Side-chain requirements for a minibinder against an HTH merR-type protein

The target was an HTH merR-type domain-containing protein from Thermotogae, possibly a single domain of it: MQTGRPVSVQPTKTIPGSFPLQNGFVDISEVARKAGFHCPFMVSRRVWEDVITPDDTARMYGQTESARLWDLMESFRNEALKGRVDKMSFALIVMSGQRRPKLVLLKSHLKEQTDGRRGIVITLPDEN

The starting design was a minibinder of 79 residues: VSEEDEEELKRFFDYLLDWLKEAAKEINPDATIELVKVKPIGENSYYVFFRLTYKDDDGDTVVLFFPGRVRFRRRERRR

The site combined target helices with neighboring strands. The binder's first helix lay over target Arg100, Pro101, Leu103 and Leu105, and its second strand approached Ile93 and the same leucines. Its third strand ran between the target's Ser89 to Ile93 segment and a polar helical face bearing Asp71, Glu74, Asn78, Glu79 and Lys82.

All structures and effects on binding described here came from computational prediction, not from laboratory experiments. Each trial placed mutations in the template, meaning the best binder up to that point, and was judged against it.

1. Tyr47 to His, in the second strand, was predicted to be harmless. Both rings only grazed target Glu74, so the exchange left the interface much as it was, and the starting design remained the template.

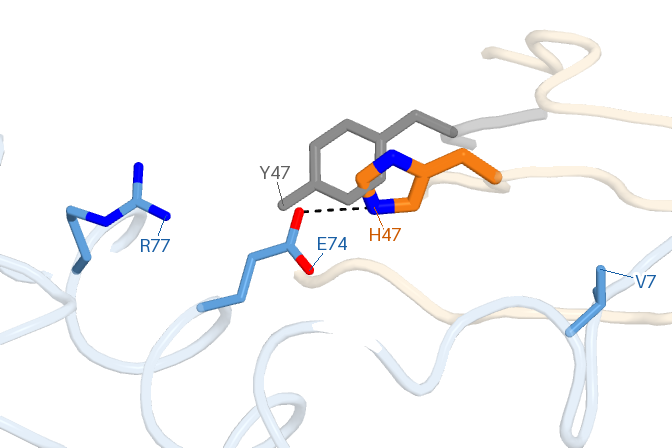
Tyr47 to His near target Val7, Glu74 and Arg77, with the old side chain gray, the new one orange and target residues blue. Only one of the repeated predictions is pictured each time, with dashes for its possible hydrogen bonds; some don't hold up in repeat predictions, and the text doesn't count them.

2. Ala23 to Gln, in the first helix, together with Tyr47 to Arg, was computed to be strongly favorable. Ala23 had hardly reached target Leu103, whereas glutamine lay against Lys102 and Leu103 and hydrogen-bonded to the backbone of Pro101 and Leu103. Arg47 formed salt bridges with target Asp71 and Glu74. Each side chain complemented the surface opposite it, but their shares of the gain could not be separated. Both entered the template.

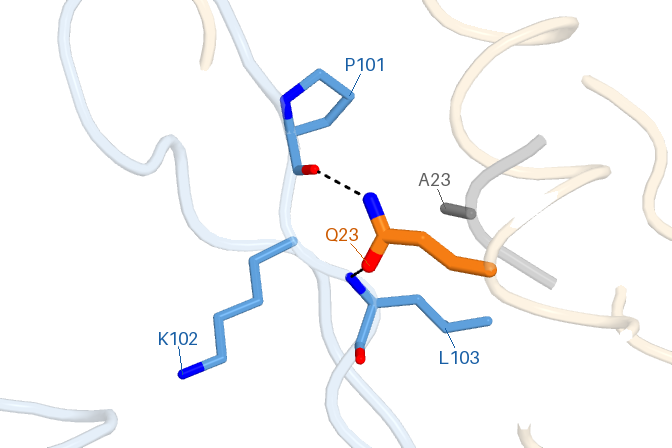
Ala23 to Gln, with target Pro101, Lys102 and Leu103.

3. Gln23 to Trp was predicted to be very harmful. Glutamine's bonds to the target backbone gave way to a complex that could not be modelled with confidence. A bulky indole probably could not stand in for the slender amide, and Gln23 was kept.

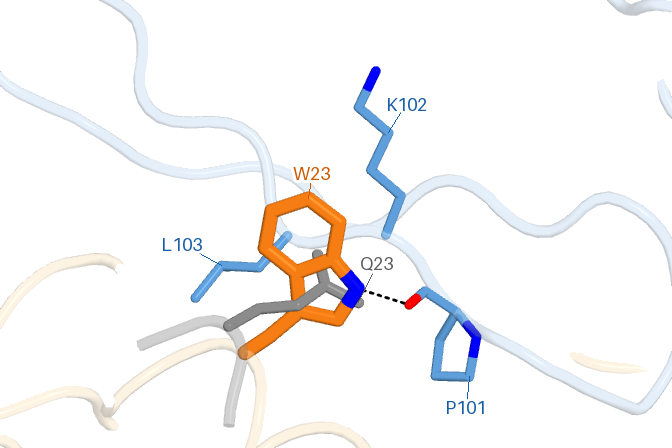
Gln23 to Trp, with target Pro101, Lys102 and Leu103.

4. Leu20 to Phe, in the first helix, proved strongly unfavorable in the computation. The ring met the same target residues as leucine, Ile93, Pro101 and Leu103, but binder Leu16 lost target Met95 and binder Gln23 no longer rested against Leu103. The extra volume may have displaced its neighbors, and it was not adopted.

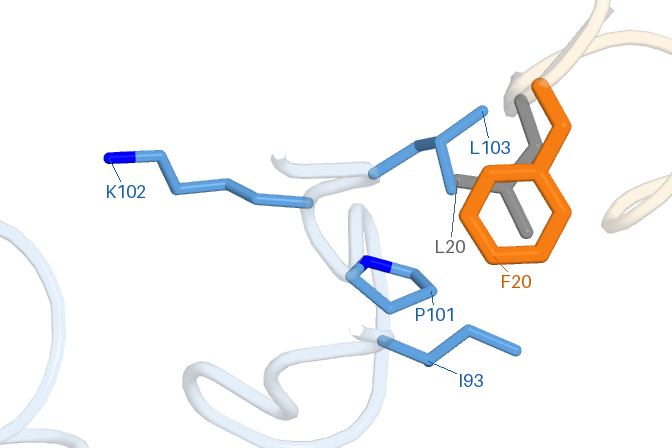
Leu20 to Phe, with target Ile93, Pro101, Lys102 and Leu103.

5. Phe66 to Trp, in the third strand, was also predicted to be very harmful. Phenylalanine had covered target Ala91, Leu92, Ile93 and Leu103. Tryptophan gave up Leu103 and touched Ser75 instead, while binder Phe65 lost its backbone hydrogen bond to target Glu79. The larger ring seemed to fit this hydrophobic patch poorly, and the template stood.

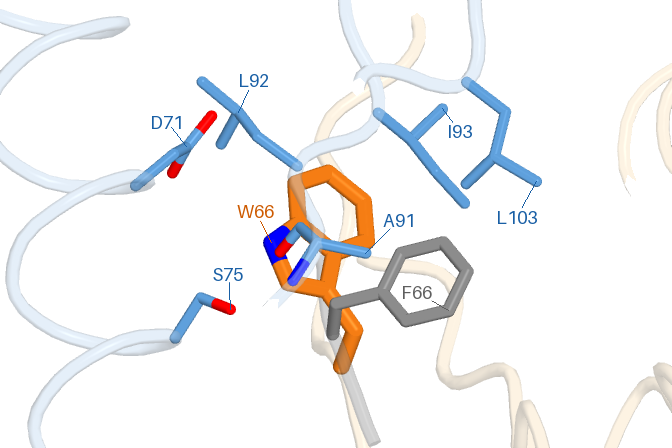
Phe66 to Trp, with target Ser75, Ala91, Leu92, Ile93 and Leu103.

6. Ile27 to Leu in the first helix, combined with Leu64 to Lys in the third strand, was computed to be highly unfavorable. Residue 27 kept target Leu105 but lost Leu103. Lys64 stayed beside target Glu79 and Ser89 and bonded to the Ser89 backbone, yet lost Phe90. Either loss of hydrophobic contact could have been responsible, and both mutations were discarded.

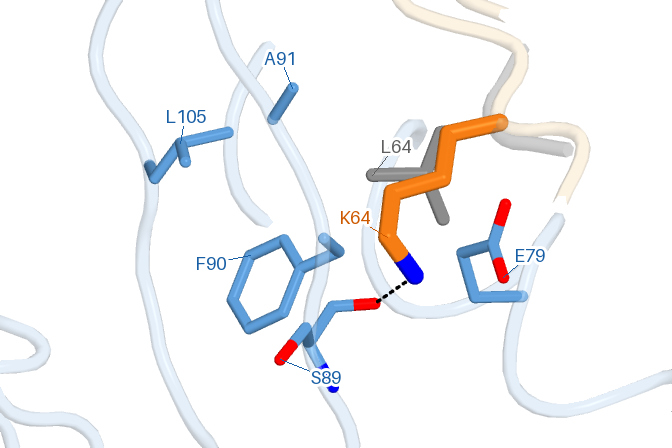
Leu64 to Lys, with target Glu79, Ser89 and Phe90.

7. For Gln23 to Tyr, the predicted harm was large. Tyrosine still lay against target Lys102 and Leu103 but made none of glutamine's backbone hydrogen bonds, and binder Pro67 lost its main-chain bond to target Ile93. Taken with the tryptophan result, this suggested that the position needed a slim polar group more than an aromatic surface. Glutamine stayed.

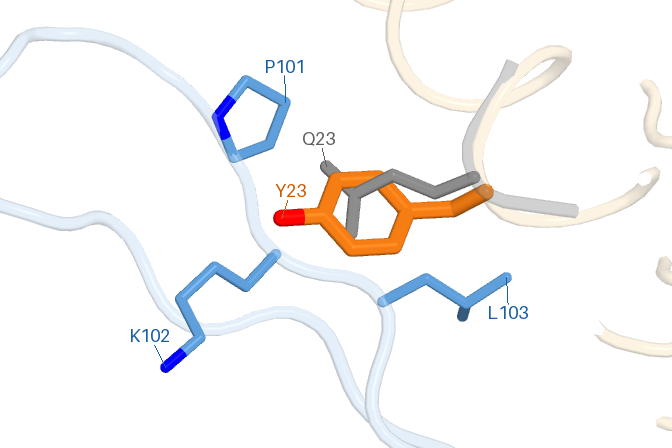
Gln23 to Tyr, with target Pro101, Lys102 and Leu103.

8. Phe49 to Ile in the second strand, with Phe65 to Lys in the third, was predicted to be harmless. Residue 49 lost only a marginal contact with target Glu74. Residue 65 bonded to target Glu79 through the backbone both before and after, which probably explained its tolerance. The salt bridge from binder Arg47 to target Asp71 disappeared at no evident net cost. Neither mutation was retained.

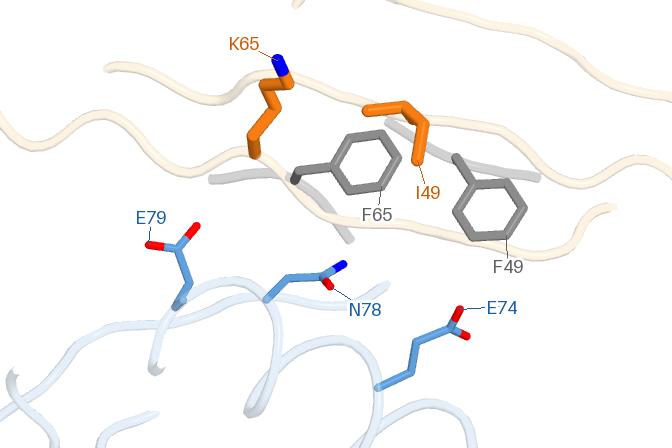
Phe65 to Lys and Phe49 to Ile, with target Glu74, Asn78 and Glu79.

9. Ile27 to Tyr with Phe66 to Ile was computed to be neutral. Tyr27 preserved the contacts with target Leu103 and Leu105 and added a hydrogen bond to the Leu103 backbone. Unlike tryptophan, Ile66 reached the same hydrophobic patch as phenylalanine. Preserved coverage may have been what mattered, although opposing effects could have cancelled. The template was unchanged.

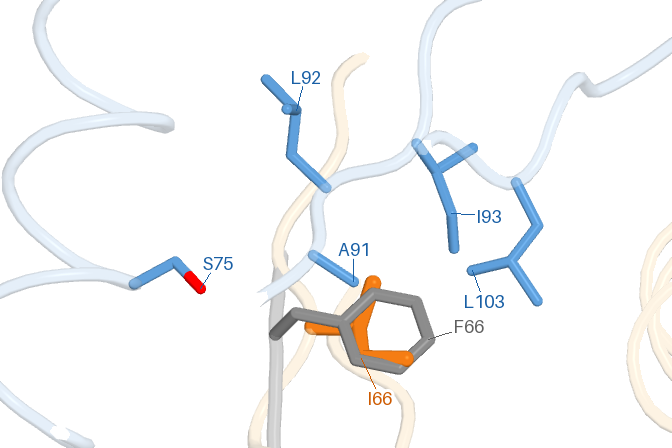
Phe66 to Ile, with target Ala91, Leu92, Ile93 and Leu103.

10. Tyr54 to Glu, in the second strand, was predicted to be very harmful. Tyrosine had only brushed target Ser89 and Leu105, and glutamate made no lasting contact. So small a loss did not explain so large an effect; the ring may also have supported the binder's own fold. Tyr54 was kept.

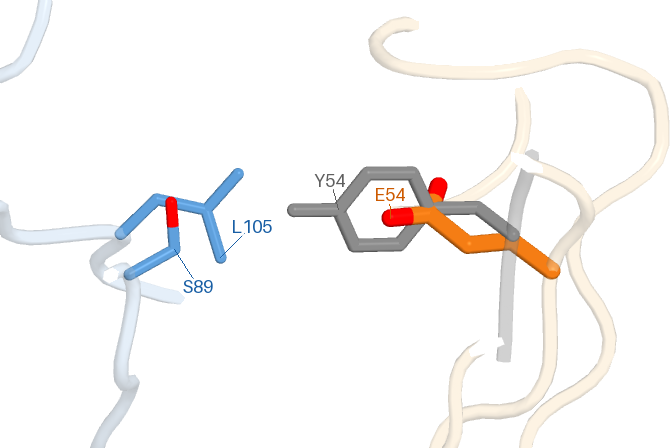
Tyr54 to Glu, with target Ser89 and Leu105.

11. Leu52 to Tyr and Tyr54 to His, both in the second strand, were together computed to be strongly unfavorable. Residue 52 went from skimming target Leu103 to resting on Leu103 and Leu105, while His54 had no stable target partner. Removing Tyr54 was a plausible cause, given the previous trial, but crowding by Tyr52 could not be excluded. The pair was dropped.

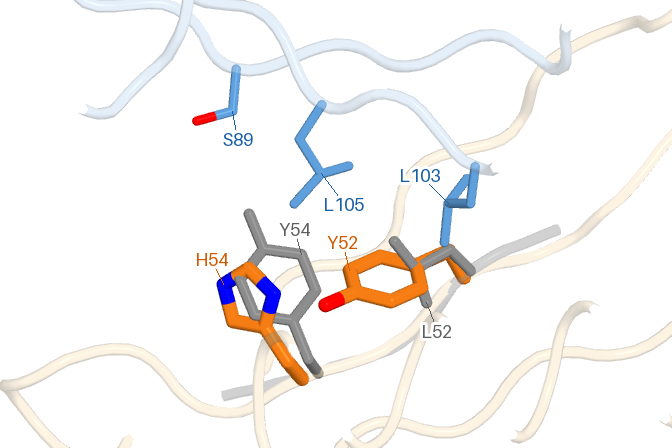
Leu52 to Tyr and Tyr54 to His, with target Ser89, Leu103 and Leu105.

12. Leu16 to Ala in the first helix, with Phe50 to His in the second strand, came out as harmless in the prediction. Alanine kept target Pro101 but lost Met95, and histidine took over phenylalanine's contact with target Ile93. New contacts from binder Tyr15 to target Arg100, and from binder Ile33 to target Leu103, may have compensated. The template did not change.

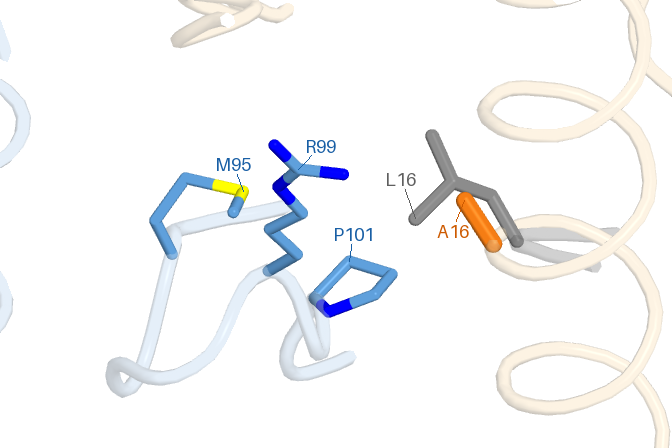
Leu16 to Ala, with target Met95, Arg99 and Pro101.

13. Trp19 to Glu, in the first helix, was predicted to be helpful. Tryptophan had lain against target Arg100 and Pro101 and hydrogen-bonded to the Pro101 backbone. Glutamate gave up that bond but still touched Pro101 and formed a salt bridge with Arg100. Pairing the arginine's charge apparently served better than covering it with a ring, and Glu19 joined the template.

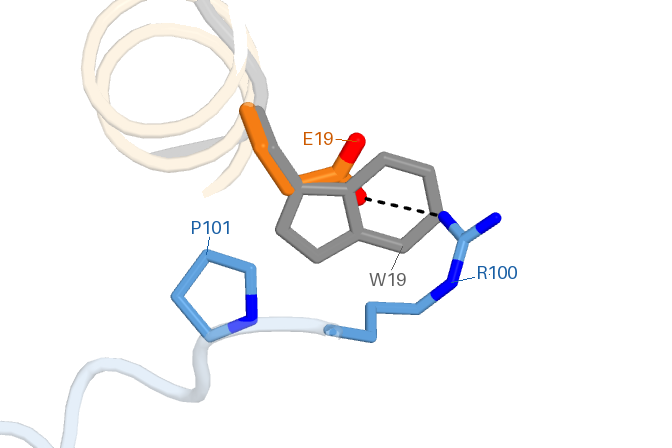
Trp19 to Glu, with target Arg100 and Pro101.

14. Ile41 to Leu in the first strand, with Phe65 to Asp, was computed to be neutral. Residue 41 had no lasting target contact in either form. Asp65 kept the backbone bond to target Glu79, added one to Asn78 and formed a salt bridge with Lys82, but its charge sat close to that of Glu79. Attraction and repulsion may have offset each other, and neither mutation was carried forward.

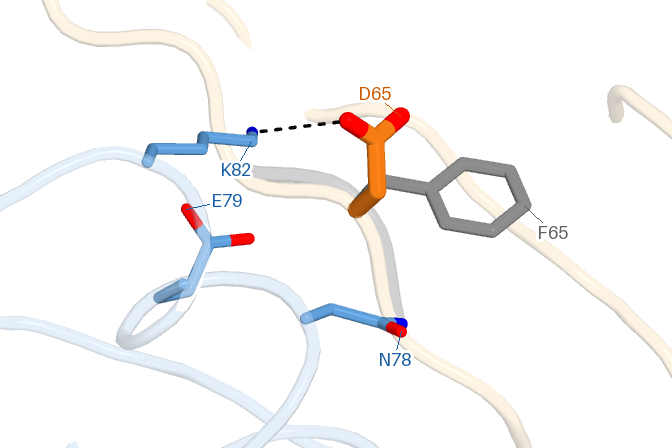
Phe65 to Asp, with target Asn78, Glu79 and Lys82.

15. Leu16 to Phe was predicted to be harmful. The ring touched target Met95 and Pro101, as leucine had. Elsewhere some contacts formed, but binder Phe66 lost target Leu92, and binder Arg47 and Pro67 lost target Asp71. The added bulk, a helical turn from binder Leu20, may have shifted the binder's seating. The template was retained.

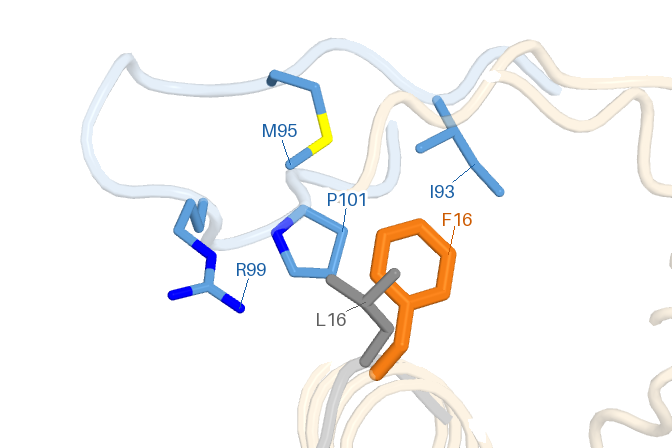
Leu16 to Phe, with target Ile93, Met95, Arg99 and Pro101.

16. Glu3 to Pro with Leu16 to Phe was computed to be unfavorable. Residue 3, at the start of the first helix, had no lasting target contact before or after. Phe16 again met target Met95 and Pro101, and binder Arg47 again lost target Asp71. The resemblance to the previous trial pointed to the phenylalanine, and the pair was set aside.

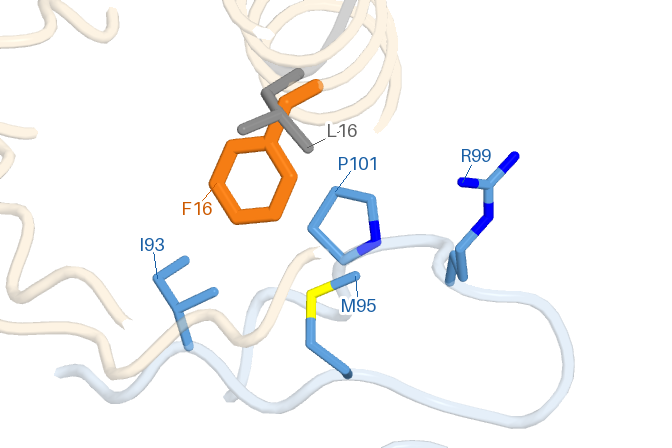
Leu16 to Phe in the variant with Pro3, with target Ile93, Met95, Arg99 and Pro101.

17. Leu16 to Phe with Leu20 to Ala was predicted to be helpful. Ala20 withdrew from target Ile93 and Leu103, keeping only Pro101, while Phe16 now reached Ile93 as well as Met95 and Pro101. Because Phe16 alone had been unfavorable, the smaller neighbor probably made room for the ring. Ala20 was never tried alone, and both mutations entered the template.

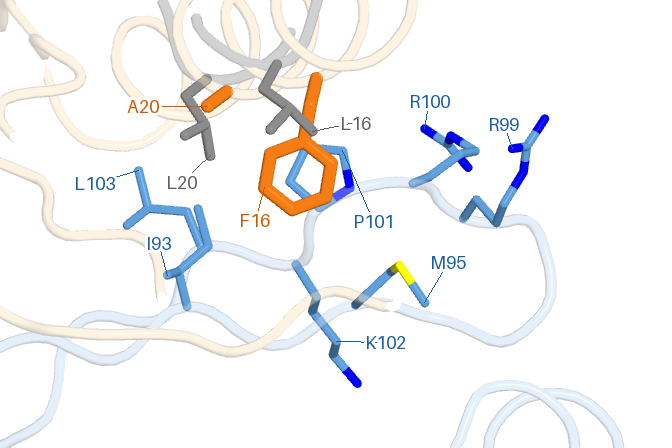
Leu16 to Phe and Leu20 to Ala, with target Ile93, Met95, Pro101 and Leu103.

This last template was the best design overall. It carried Phe16, Glu19, Ala20, Gln23 and Arg47, had a confidently modelled interface, and was computed to be far more favorable than the start: VSEEDEEELKRFFDYFLDEAKEQAKEINPDATIELVKVKPIGENSYRVFFRLTYKDDDGDTVVLFFPGRVRFRRRERRR

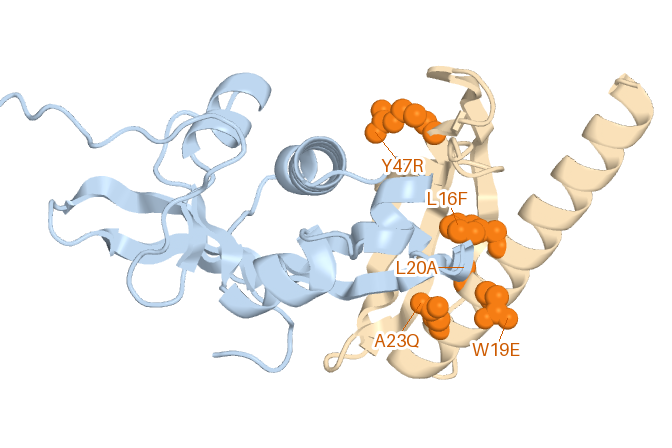
The whole final complex, with the target pale blue, the binder pale orange and side chains that differ from the start as orange spheres.

The predictions favored a closely fitted hydrophobic center with complementary polar groups around it. Over target Ile93, Met95 and Pro101, the best arrangement was Phe at binder position 16 with Ala at 20. Position 66 suited Phe, or Ile in the variant with Tyr27, against target Ala91 to Ile93 and Leu103. Residues 27 and 64 were best left covering target Leu103 and Phe90, respectively, and Tyr54 was worth keeping despite its light contact. The preferred polar groups were Gln23 facing the backbone of target Pro101 and Leu103, an acid at 19 facing target Arg100 and, though its benefit was never isolated, Arg47 facing target Asp71 and Glu74. Position 65, bonded through its backbone, accepted either charge. The changes to avoid, by these predictions, were large aromatics at 23, Trp at 66, Glu at 54, and Phe at 16 or 20 while the other remained Leu.